# Shaping a minibinder against a Marinobacter STAS domain

The target is a STAS domain-containing protein from Marinobacter.

Target sequence: MSTEVPRAQLEAGVLSVFGAIDAHNVAPVRAEGERLVMAASGNLVVDLGGLSSAHSVILSMLLCWSRLAEKQGVSLSFTEAPDRLVSLAALSNLANWLQSRP

Starting binder sequence: HLSKEEIEEDIIFLRTLLDLGDYDNMFKFVKYILKNMVSEEAKNALKEFAKEVKKSKNIKKFKRVLKKFIKKHKKLKKQVKAAKEVLKVLN

This is the structural model for those sequences.
Amino acid sequence: MSTEVPRAQLEAGVLSVFGAIDAHNVAPVRAEGERLVMAASGNLVVDLGGLSSAHSVILSMLLCWSRLAEKQGVSLSFTEAPDRLVSLAALSNLANWLQSRP
Amino acid sequence: HLSKEEIEEDIIFLRTLLDLGDYDNMFKFVKYILKNMVSEEAKNALKEFAKEVKKSKNIKKFKRVLKKFIKKHKKLKKQVKAAKEVLKVLN
């Protein structure tokens, strides 16, 4: 039985995130997304449709990417956020941020 | 009940908000954790986080949030006890 390794990838301005991300595996995915944001020359759409988990550590990762993008002058927007992740974001008043349009 | 993994994830999230200076949303999430406080692991994790806040300029706000929580939720014995223990860390 193979378990898909959580990952981030960038293609045509879309930063896609995949897998079941939790506290045990978030660090390499966060680092990969940071490298991709640092390499970006324009605004990025973060596609969350490939997530198979919804934990607060995912919000931490996305906030880290947004902070880095701001320093780089790159705008991040989000699409396809799972309902559970939006509900979790709402506990800290971040639901609108996660659902903002480009 | 928050699992050990969920507690770790919640503390990482709180640290991120602290680092970003998003204190209002940070305190909203602290209140969520306190209201759902049912384990010693969650209480101890929040006490350790309070030590990090103590090193910042937000001690007074955190104390106010905890005191208001204690007043508002007097019936929630475990949660109030946890909030009082966290408040002690800040003193």
């Amino acid at each position: 039985m193979s378990t898909e390794v959580p990952r981030a990838q960038l293609e045509a301005g879309v930063l896609s995130v995949f897998g079941a991300i939790d506290a045990h595996n978030v660090a390499p995915v966060r680092a990969e997304g940071e490298r991709l944001v640092m390499a970006a020359s324009g605004n990025l759409v973060v596609d969350l449709g490939g997530l198979s988990s919804a934990h607060s550590v995912i919000l931490s990762m996305l906030l880290c990417w947004s902070r880095l993008a701001e320093k780089q002058g790159v705008s991040l927007s989000f699409t396809e956020a799972p309902d559970r992740l939006v509900s979790l974001a709402a506990l800290s008043n971040l639901a609108n941020w996660l659902q903002s349009r480009p | 009940h928050l699992s050990k993994e969920e507690i770790e994830e919640d503390i990482i999230f709180l640290r991120t908000l602290l680092d970003l200076g998003d204190y209002d949303n940070m305190f909203k999430f602290v209140k969520y954790i306190l209201k759902n406080m049912v384990s010693e692991e969650a209480k101890n994790a929040l006490k350790e986080f309070a030590k990090e806040v103590k090193k910042s300029k937000n001690i007074k706000k955190f104390k106010r949030v905890l005191k208001k929580f204690i007043k508002k939720h007097k019936k929630l014995k475990k949660q109030v006890k946890a909030a009082k223990e966290v408040l002690k860390v800040l003193n």

All structures and binding effects described here are computed predictions, not laboratory measurements.

## The first helix and the target loops

Step 1 makes three edits in the binder's first helix: glutamate 9 to tryptophan, aspartate 10 to asparagine and leucine 20 to alanine. Glu9 lies against target Asp22, Ala23, His55 and Val57, Asp10 hydrogen-bonds to target Ser56, and Leu20 rests on target Leu63 and Arg67. The predicted direction for binding is downward. The variant has no reliable placement on the target, so contacts cannot tell us which edit is responsible. The starting design remains the current lead.

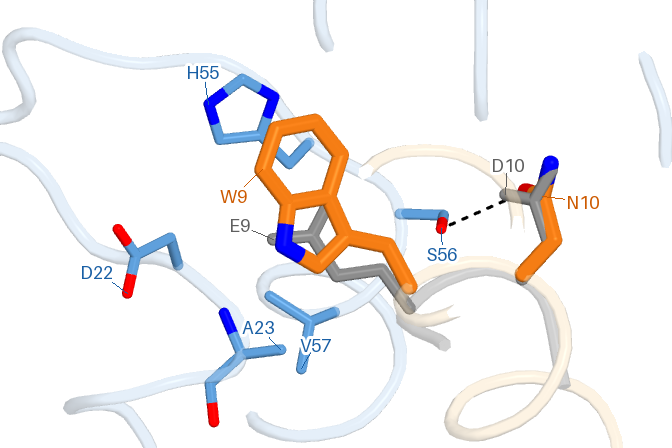
Glutamate 9 to tryptophan and aspartate 10 to asparagine near target Asp22, His55 and Ser56, with old side chains gray, new ones orange and target residues blue. Only one of the repeated predictions is pictured each time, with dashes for its possible hydrogen bonds; a bond that most other predictions lack is treated as absent in the text.

Step 2 changes glutamate 5 to lysine, early in the same helix, where the glutamate touches target His24. The edit is predicted to be favorable for binding. Lys5 forms a salt bridge with Asp22 in a target loop, and binder Thr16 gains a hydrogen bond to target Ser60. Offering a positive charge to an acidic residue is the likely benefit. Lys5 is carried forward.

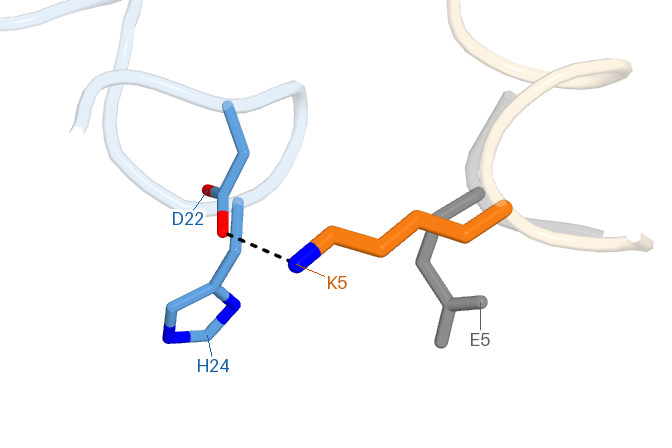
Glutamate 5 to lysine, beside target Asp22 and His24.

Step 3 takes leucine 20 to alanine alone, shortening the side chain that meets target Leu63 and Arg67. If tested, this variant is expected to come out far behind the current lead. Its bound position is uncertain, but a methyl group probably cannot cover the nonpolar surface that leucine reaches. Leu20 stays.

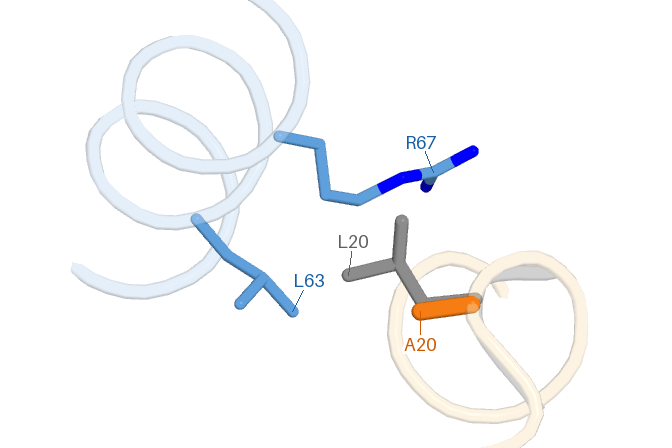
Leucine 20 to alanine, opposite target Leu63 and Arg67.

Step 4 combines glutamate 9 to aspartate, aspartate 10 to phenylalanine and leucine 17 to tyrosine. Glu9 sits close to target Asp22, Asp10 bonds to target Ser56, and Leu17 only grazes target Leu63. The set is expected to weaken binding greatly and is dropped. No dependable complex emerges. Keeping an acid at position 9, losing a polar side chain at 10 and adding bulky rings could each contribute.

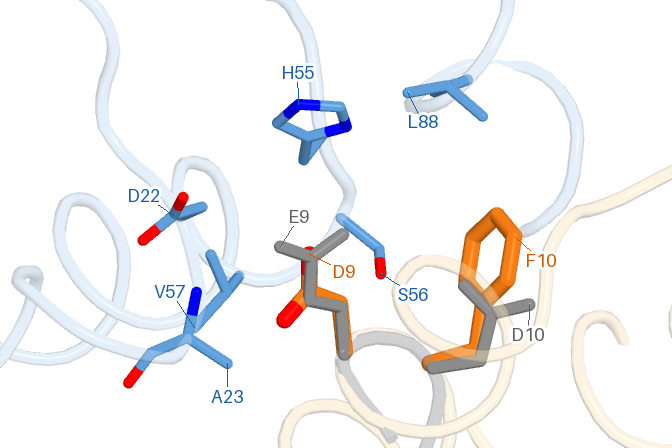
Glutamate 9 to aspartate and aspartate 10 to phenylalanine, overlaid on the earlier design's pose near target Asp22, His55, Ser56 and Leu88.

Step 5 changes glutamate 9 to asparagine. The glutamate hydrogen-bonds to the backbone of target Ala23 and lies against His55 and Val57, but it also brings a negative charge close to target Asp22. Modelled binding moves sharply upward. Asn9 keeps the bonds to target Ala23 and Ser56 and adds one to His55. Nearby, binder Glu6 and Glu8 gain hydrogen bonds to target His55 and His24 respectively, and binder Ile12 reaches target Ala23. The neutral amide probably removes repulsion while preserving useful polar contacts. Asn9 joins the current lead.

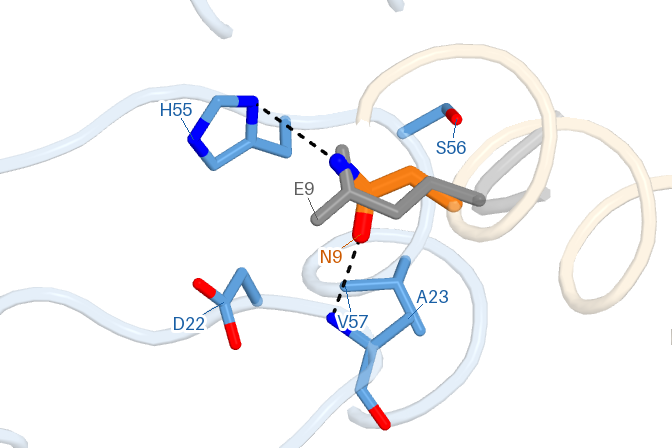
Glutamate 9 to asparagine, among target Asp22, Ala23, His55, Ser56 and Val57.

## The target helices and the binder's supporting fold

Step 6 changes glutamate 52 to aspartate in the binder's third helix, where it has no lasting contact with the target. The edit is computed to be neutral for binding. Asp52 is likewise out of contact and keeps the same charge. A salt bridge from binder Asp19 to target Arg67 disappears without evident cost, suggesting that it contributes little. The edit is not kept.

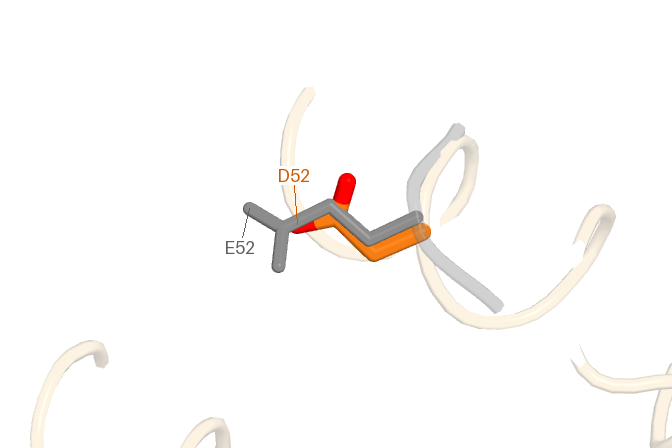
Glutamate 52 to aspartate, with no target residue near enough to draw.

Step 7 brings together glutamate 6 to glutamine, isoleucine 12 to leucine and, in the second helix, phenylalanine 29 to methionine. Glu6 bonds to target His55, Ile12 fits against target Ala23 and Val57, and Phe29 touches target Leu91. In a test, the prediction is that this set would finish well behind the current lead, which stands. The binder cannot be placed with confidence, so the cause is unresolved. Each swap looks mild, yet together they alter charge, branching and ring packing.

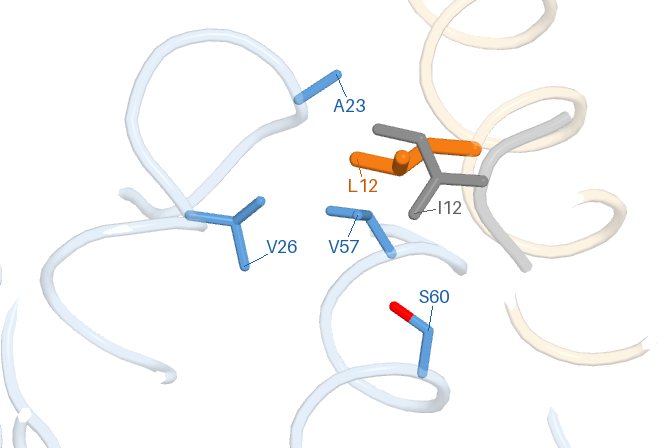
Isoleucine 12 to leucine, near target Ala23, Val26, Val57 and Ser60.

Step 8 changes leucine 20 to phenylalanine, where the first helix meets Leu63 and Arg67 on a target helix. This is expected to improve binding. The ring keeps both partners and extends to target Cys64, while binder Phe13 regains a contact with target Leu63 that lapsed in step 5. Broader nonpolar coverage plausibly outweighs the loss of binder Asp19's salt bridge. Phe20 is carried forward.

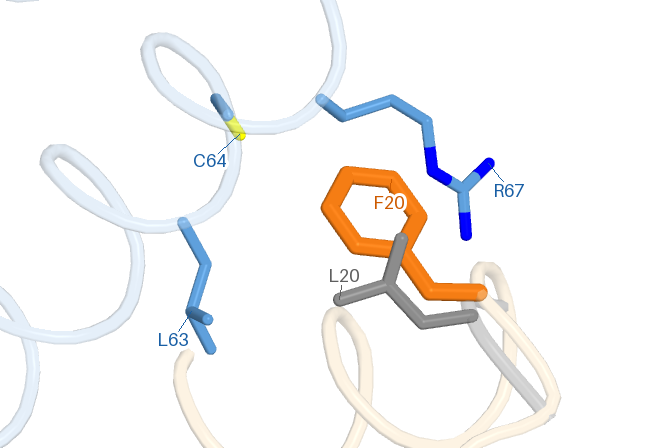
Leucine 20 to phenylalanine, against target Leu63, Cys64 and Arg67.

## The second helix and the periphery

Step 9 makes the edits glutamate 8 to lysine, aspartate 22 to leucine and lysine 28 to alanine. Glu8 bonds to target His24. The binder's own Asp22 sits in a loop with no steady target partner, and Lys28, in the second helix, lies along target Ser92 and Asn93. For predicted binding, the direction is upward, and all three edits enter the current lead.

Lys8 only brushes target Ala23, Leu22 now meets target Leu63, and Ala28 retains target Ser92. Binder Asn25 gains a backbone partner in target Asn93 and touches target Leu94, while binder Phe29 reaches target Ser56. Extra hydrophobic contact, a closer second helix or less negative charge might each help, but no single edit can take the credit.

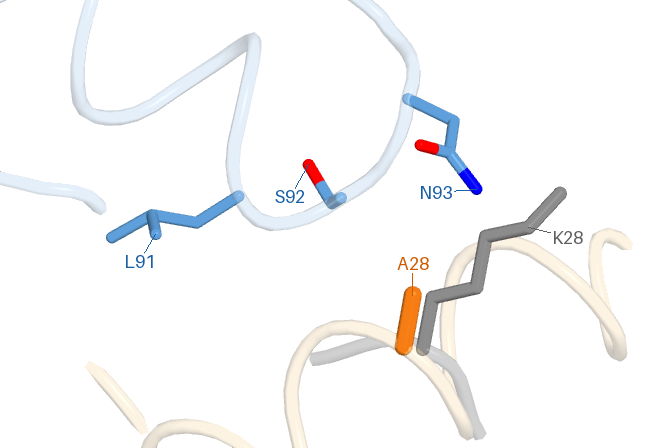
Lysine 28 to alanine, beside target Leu91, Ser92 and Asn93.

Step 10 changes alanine 28 to phenylalanine, enlarging the residue beside target Ser92. The edit is modelled as neutral for binding. The ring adds contact with target Asn93, but this polar edge probably offers little reward for a large hydrophobic group. Ala28 stays.

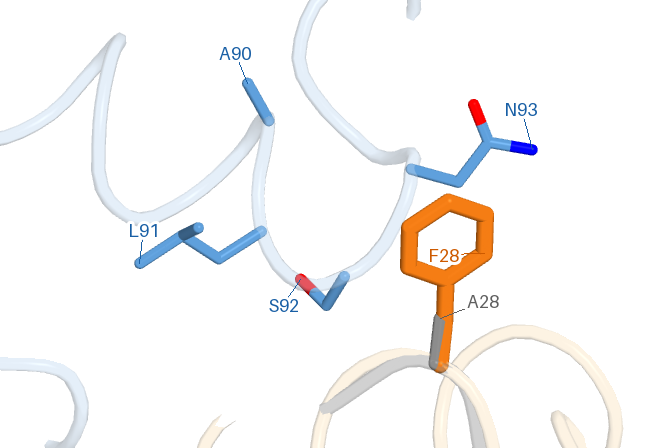
Alanine 28 to phenylalanine, near target Ala90, Leu91, Ser92 and Asn93.

Step 11 changes lysine 57 to proline in a binder loop, where the lysine does not engage the target. If tested, it is predicted to come out about level with the current lead. Proline makes no lasting contact either, and the loop apparently tolerates its restricted backbone. Lys57 is retained.

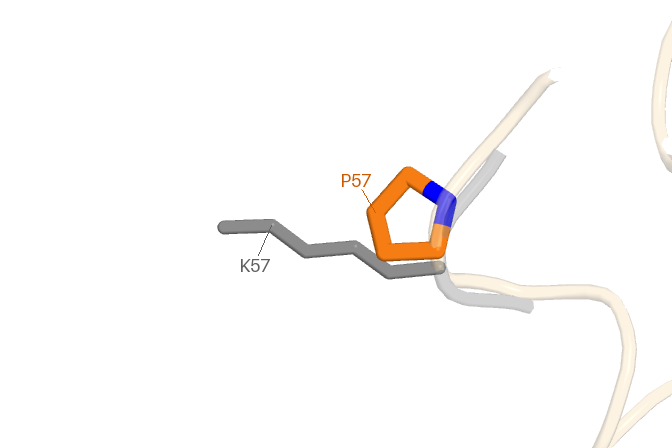
Lysine 57 to proline, with no target residue within drawing range.

## Around target Asp22 and His55

Step 12 combines lysine 5 to glutamate, lysine 31 to alanine and lysine 61 to serine. Lys5 pairs with target Asp22, whereas Lys31 and Lys61, in the second and fourth helices, have no regular target partners. The set is expected to weaken binding substantially and is discarded. Glu5 trades the salt bridge for a hydrogen bond to target His24, and the other positions remain out of contact. Step 2 makes position 5 the leading suspect, although removing the other lysines could also matter through overall charge or folding.

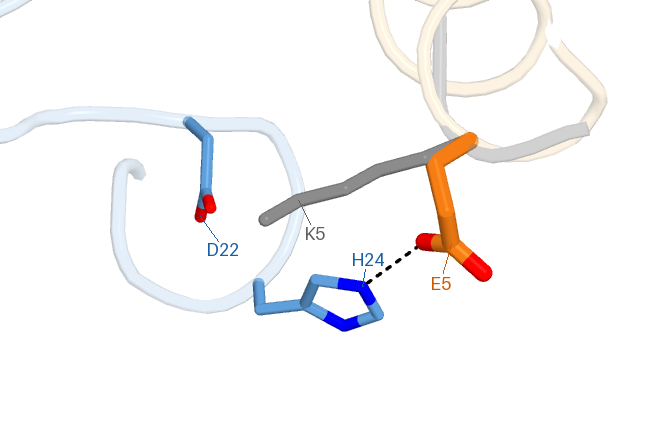
Lysine 5 to glutamate, beside target Asp22 and His24.

Step 13 changes asparagine 9 to isoleucine. In the current lead, Asn9 hydrogen-bonds to the backbone of target Ala23, touches target His55 and Val57, and bonds through its own backbone to target Ser56. Computed binding moves downward. Isoleucine contacts the same residues, but its hydrocarbon side chain cannot bond to Ala23. Binder Glu6, Ile12 and Phe29 also lose their respective contacts with target His55, Ala23 and Ser56. This site seems to need a polar group as well as a fit, and Asn9 stays.

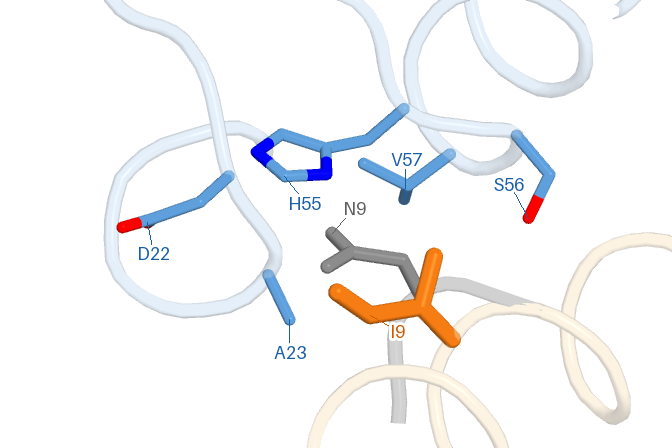
Asparagine 9 to isoleucine, among target Asp22, Ala23, His55, Ser56 and Val57.

Step 14 changes asparagine 9 to serine, at the same spot between target Ala23 and His55. This is predicted to be neutral for binding. Serine hydrogen-bonds to target Ser56 and to the backbone of Ser56 and Val57. These bonds may offset those lost to target Ala23, from binder Glu6 to target His55 and from binder Asn25 to target Asn93. A small, uncharged polar residue appears to be the common requirement. The current lead is unchanged.

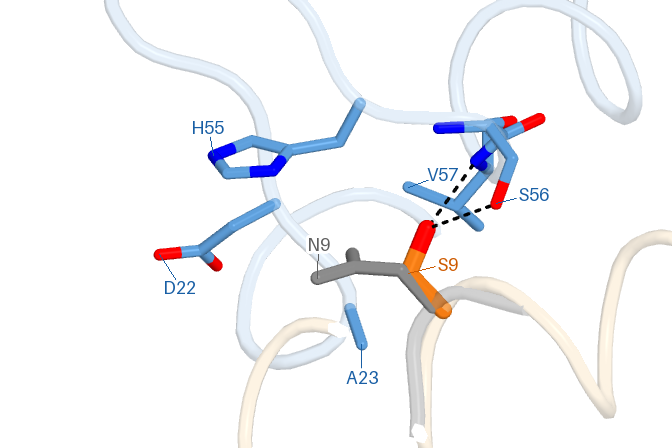
Asparagine 9 to serine, with target Asp22, Ala23, His55, Ser56 and Val57.

## Across the hydrophobic center

Step 15 changes phenylalanine 13 to serine in the middle of the first helix. The ring nestles among target Ser56, Leu59, Ser60, Leu63, Ser92 and Leu94. If tested, the variant is expected to fall far behind the current lead. Serine reaches only target Ser56, bonding to its backbone, and binder Thr16 loses its hydrogen bond to target Ser60. The new bond probably cannot compensate for emptying a leucine-lined pocket. Phe13 stays.

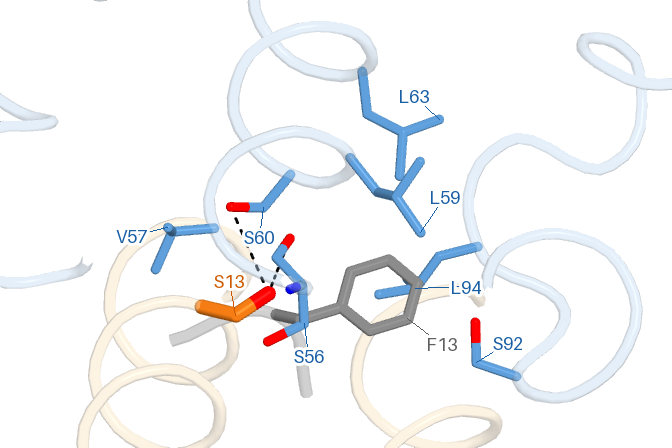
Phenylalanine 13 to serine, among target Ser56, Leu59, Ser60, Leu63, Ser92 and Leu94.

Step 16 changes phenylalanine 29 to tyrosine, adding a hydroxyl to the second-helix ring that touches target Ser56, Leu91 and Ser92. This is expected to leave binding much as it is. Tyrosine keeps the same partners, although binder Phe13 slips away from target Leu63. The shared ring likely does the work, with no evident benefit from the hydroxyl. Phe29 is retained.

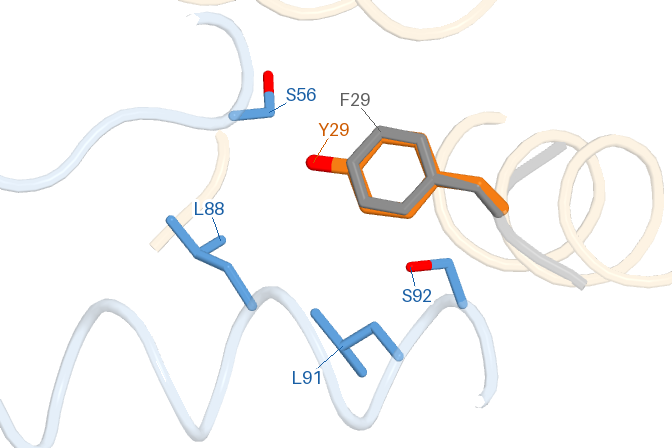
Phenylalanine 29 to tyrosine, near target Ser56, Leu88, Leu91 and Ser92.

Step 17 returns phenylalanine 20 to leucine. Phe20 covers target Leu63, Cys64 and Arg67, and its backbone bonds to that arginine. Predicted binding shows no clear movement either way, so Phe20 stays. Leucine gives up the Cys64 contact and the bond, and binder Phe13 loses touch with target Leu63. These contacts do not explain why reversing step 8 costs so little. One possibility is that binder Leu22, added since then, now helps cover target Leu63. An edit's value can depend on its neighbors.

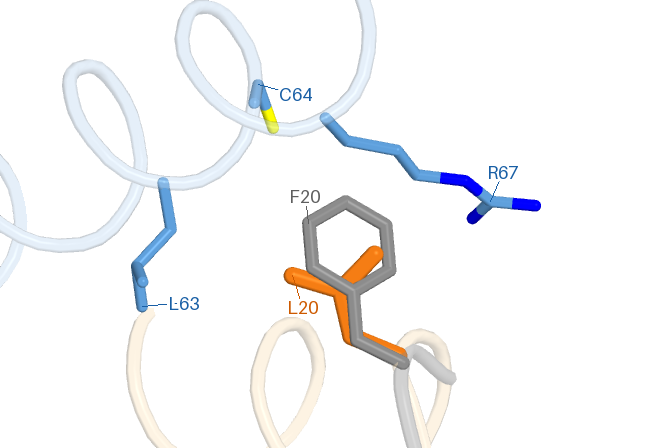
Phenylalanine 20 to leucine, against target Leu63, Cys64 and Arg67.

Step 18 combines asparagine 9 to aspartate, leucine 17 to proline and phenylalanine 29 to methionine. Asn9 bonds to target Ala23 and Ser56, Leu17 lightly skims target Leu63 and Leu94, and Phe29 meets target Ser56, Leu91 and Ser92. The set is computed to be strongly unfavorable for binding and is not kept. There is no trustworthy bound arrangement to inspect. Aspartate may restore repulsion with target Asp22, proline may disrupt the first helix, and methionine lacks the flat ring, but these effects cannot be separated.

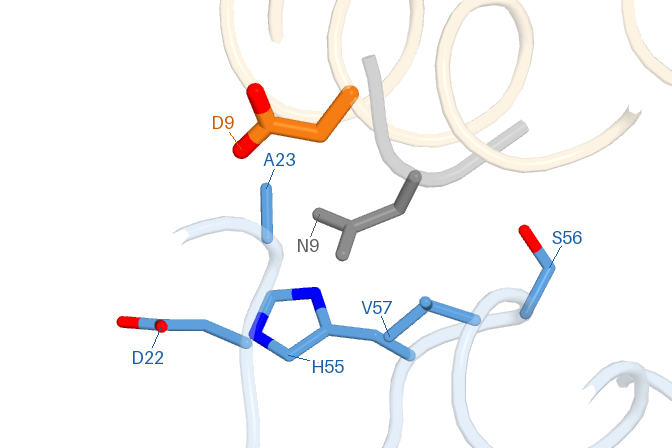
Asparagine 9 to aspartate, near target Asp22, Ala23, His55, Ser56 and Val57.

## The whole interface

The best design overall is the one from step 9, carrying Lys5, Lys8, Asn9, Phe20, Leu22 and Ala28. It is predicted to bind far better than the starting design, and its interface is modelled with confidence.

Final binder sequence: HLSKKEIKNDIIFLRTLLDFGLYDNMFAFVKYILKNMVSEEAKNALKEFAKEVKKSKNIKKFKRVLKKFIKKHKKLKKQVKAAKEVLKVLN

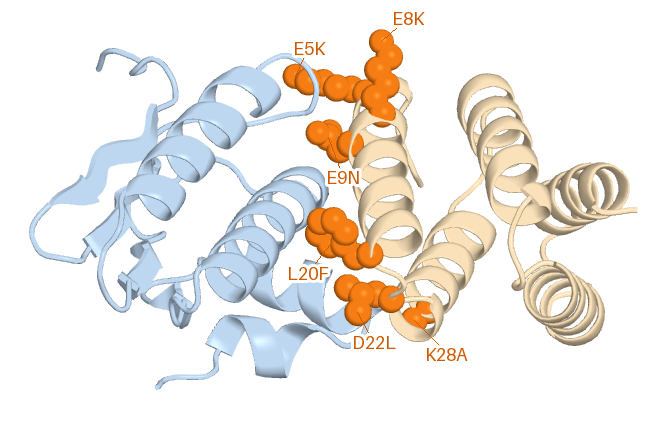
The final complex, with the target pale blue, the binder pale orange and side chains that differ from the start as orange spheres.

The predictions favor a binder that matches the target's polar loops and covers the leucines on its helices. At the loop end, they favor lysine at binder position 5 to pair with target Asp22, and a small, neutral hydrogen-bonding residue, asparagine or serine, at position 9. Binder Glu6, Asp10, Ile12 and Thr16 supply surrounding contacts, though none is edited alone.

At the center, the predictions favor a large hydrophobic side chain such as phenylalanine at binder position 13, and leucine or phenylalanine at 20 to cover target Leu63, possibly helped by leucine at 22. On the second helix, position 29 accepts phenylalanine or tyrosine, Asn25 bonds to the target backbone and Tyr32 rests on target Leu91. Extra bulk at 28 brings no predicted gain, nor do the single edits away from the interface.

The choices that the predictions argue against are acidic residues at binder positions 5 and 9, a purely hydrophobic side chain at 9, and small residues at 13 or 20 that would leave the target's nonpolar surface uncovered.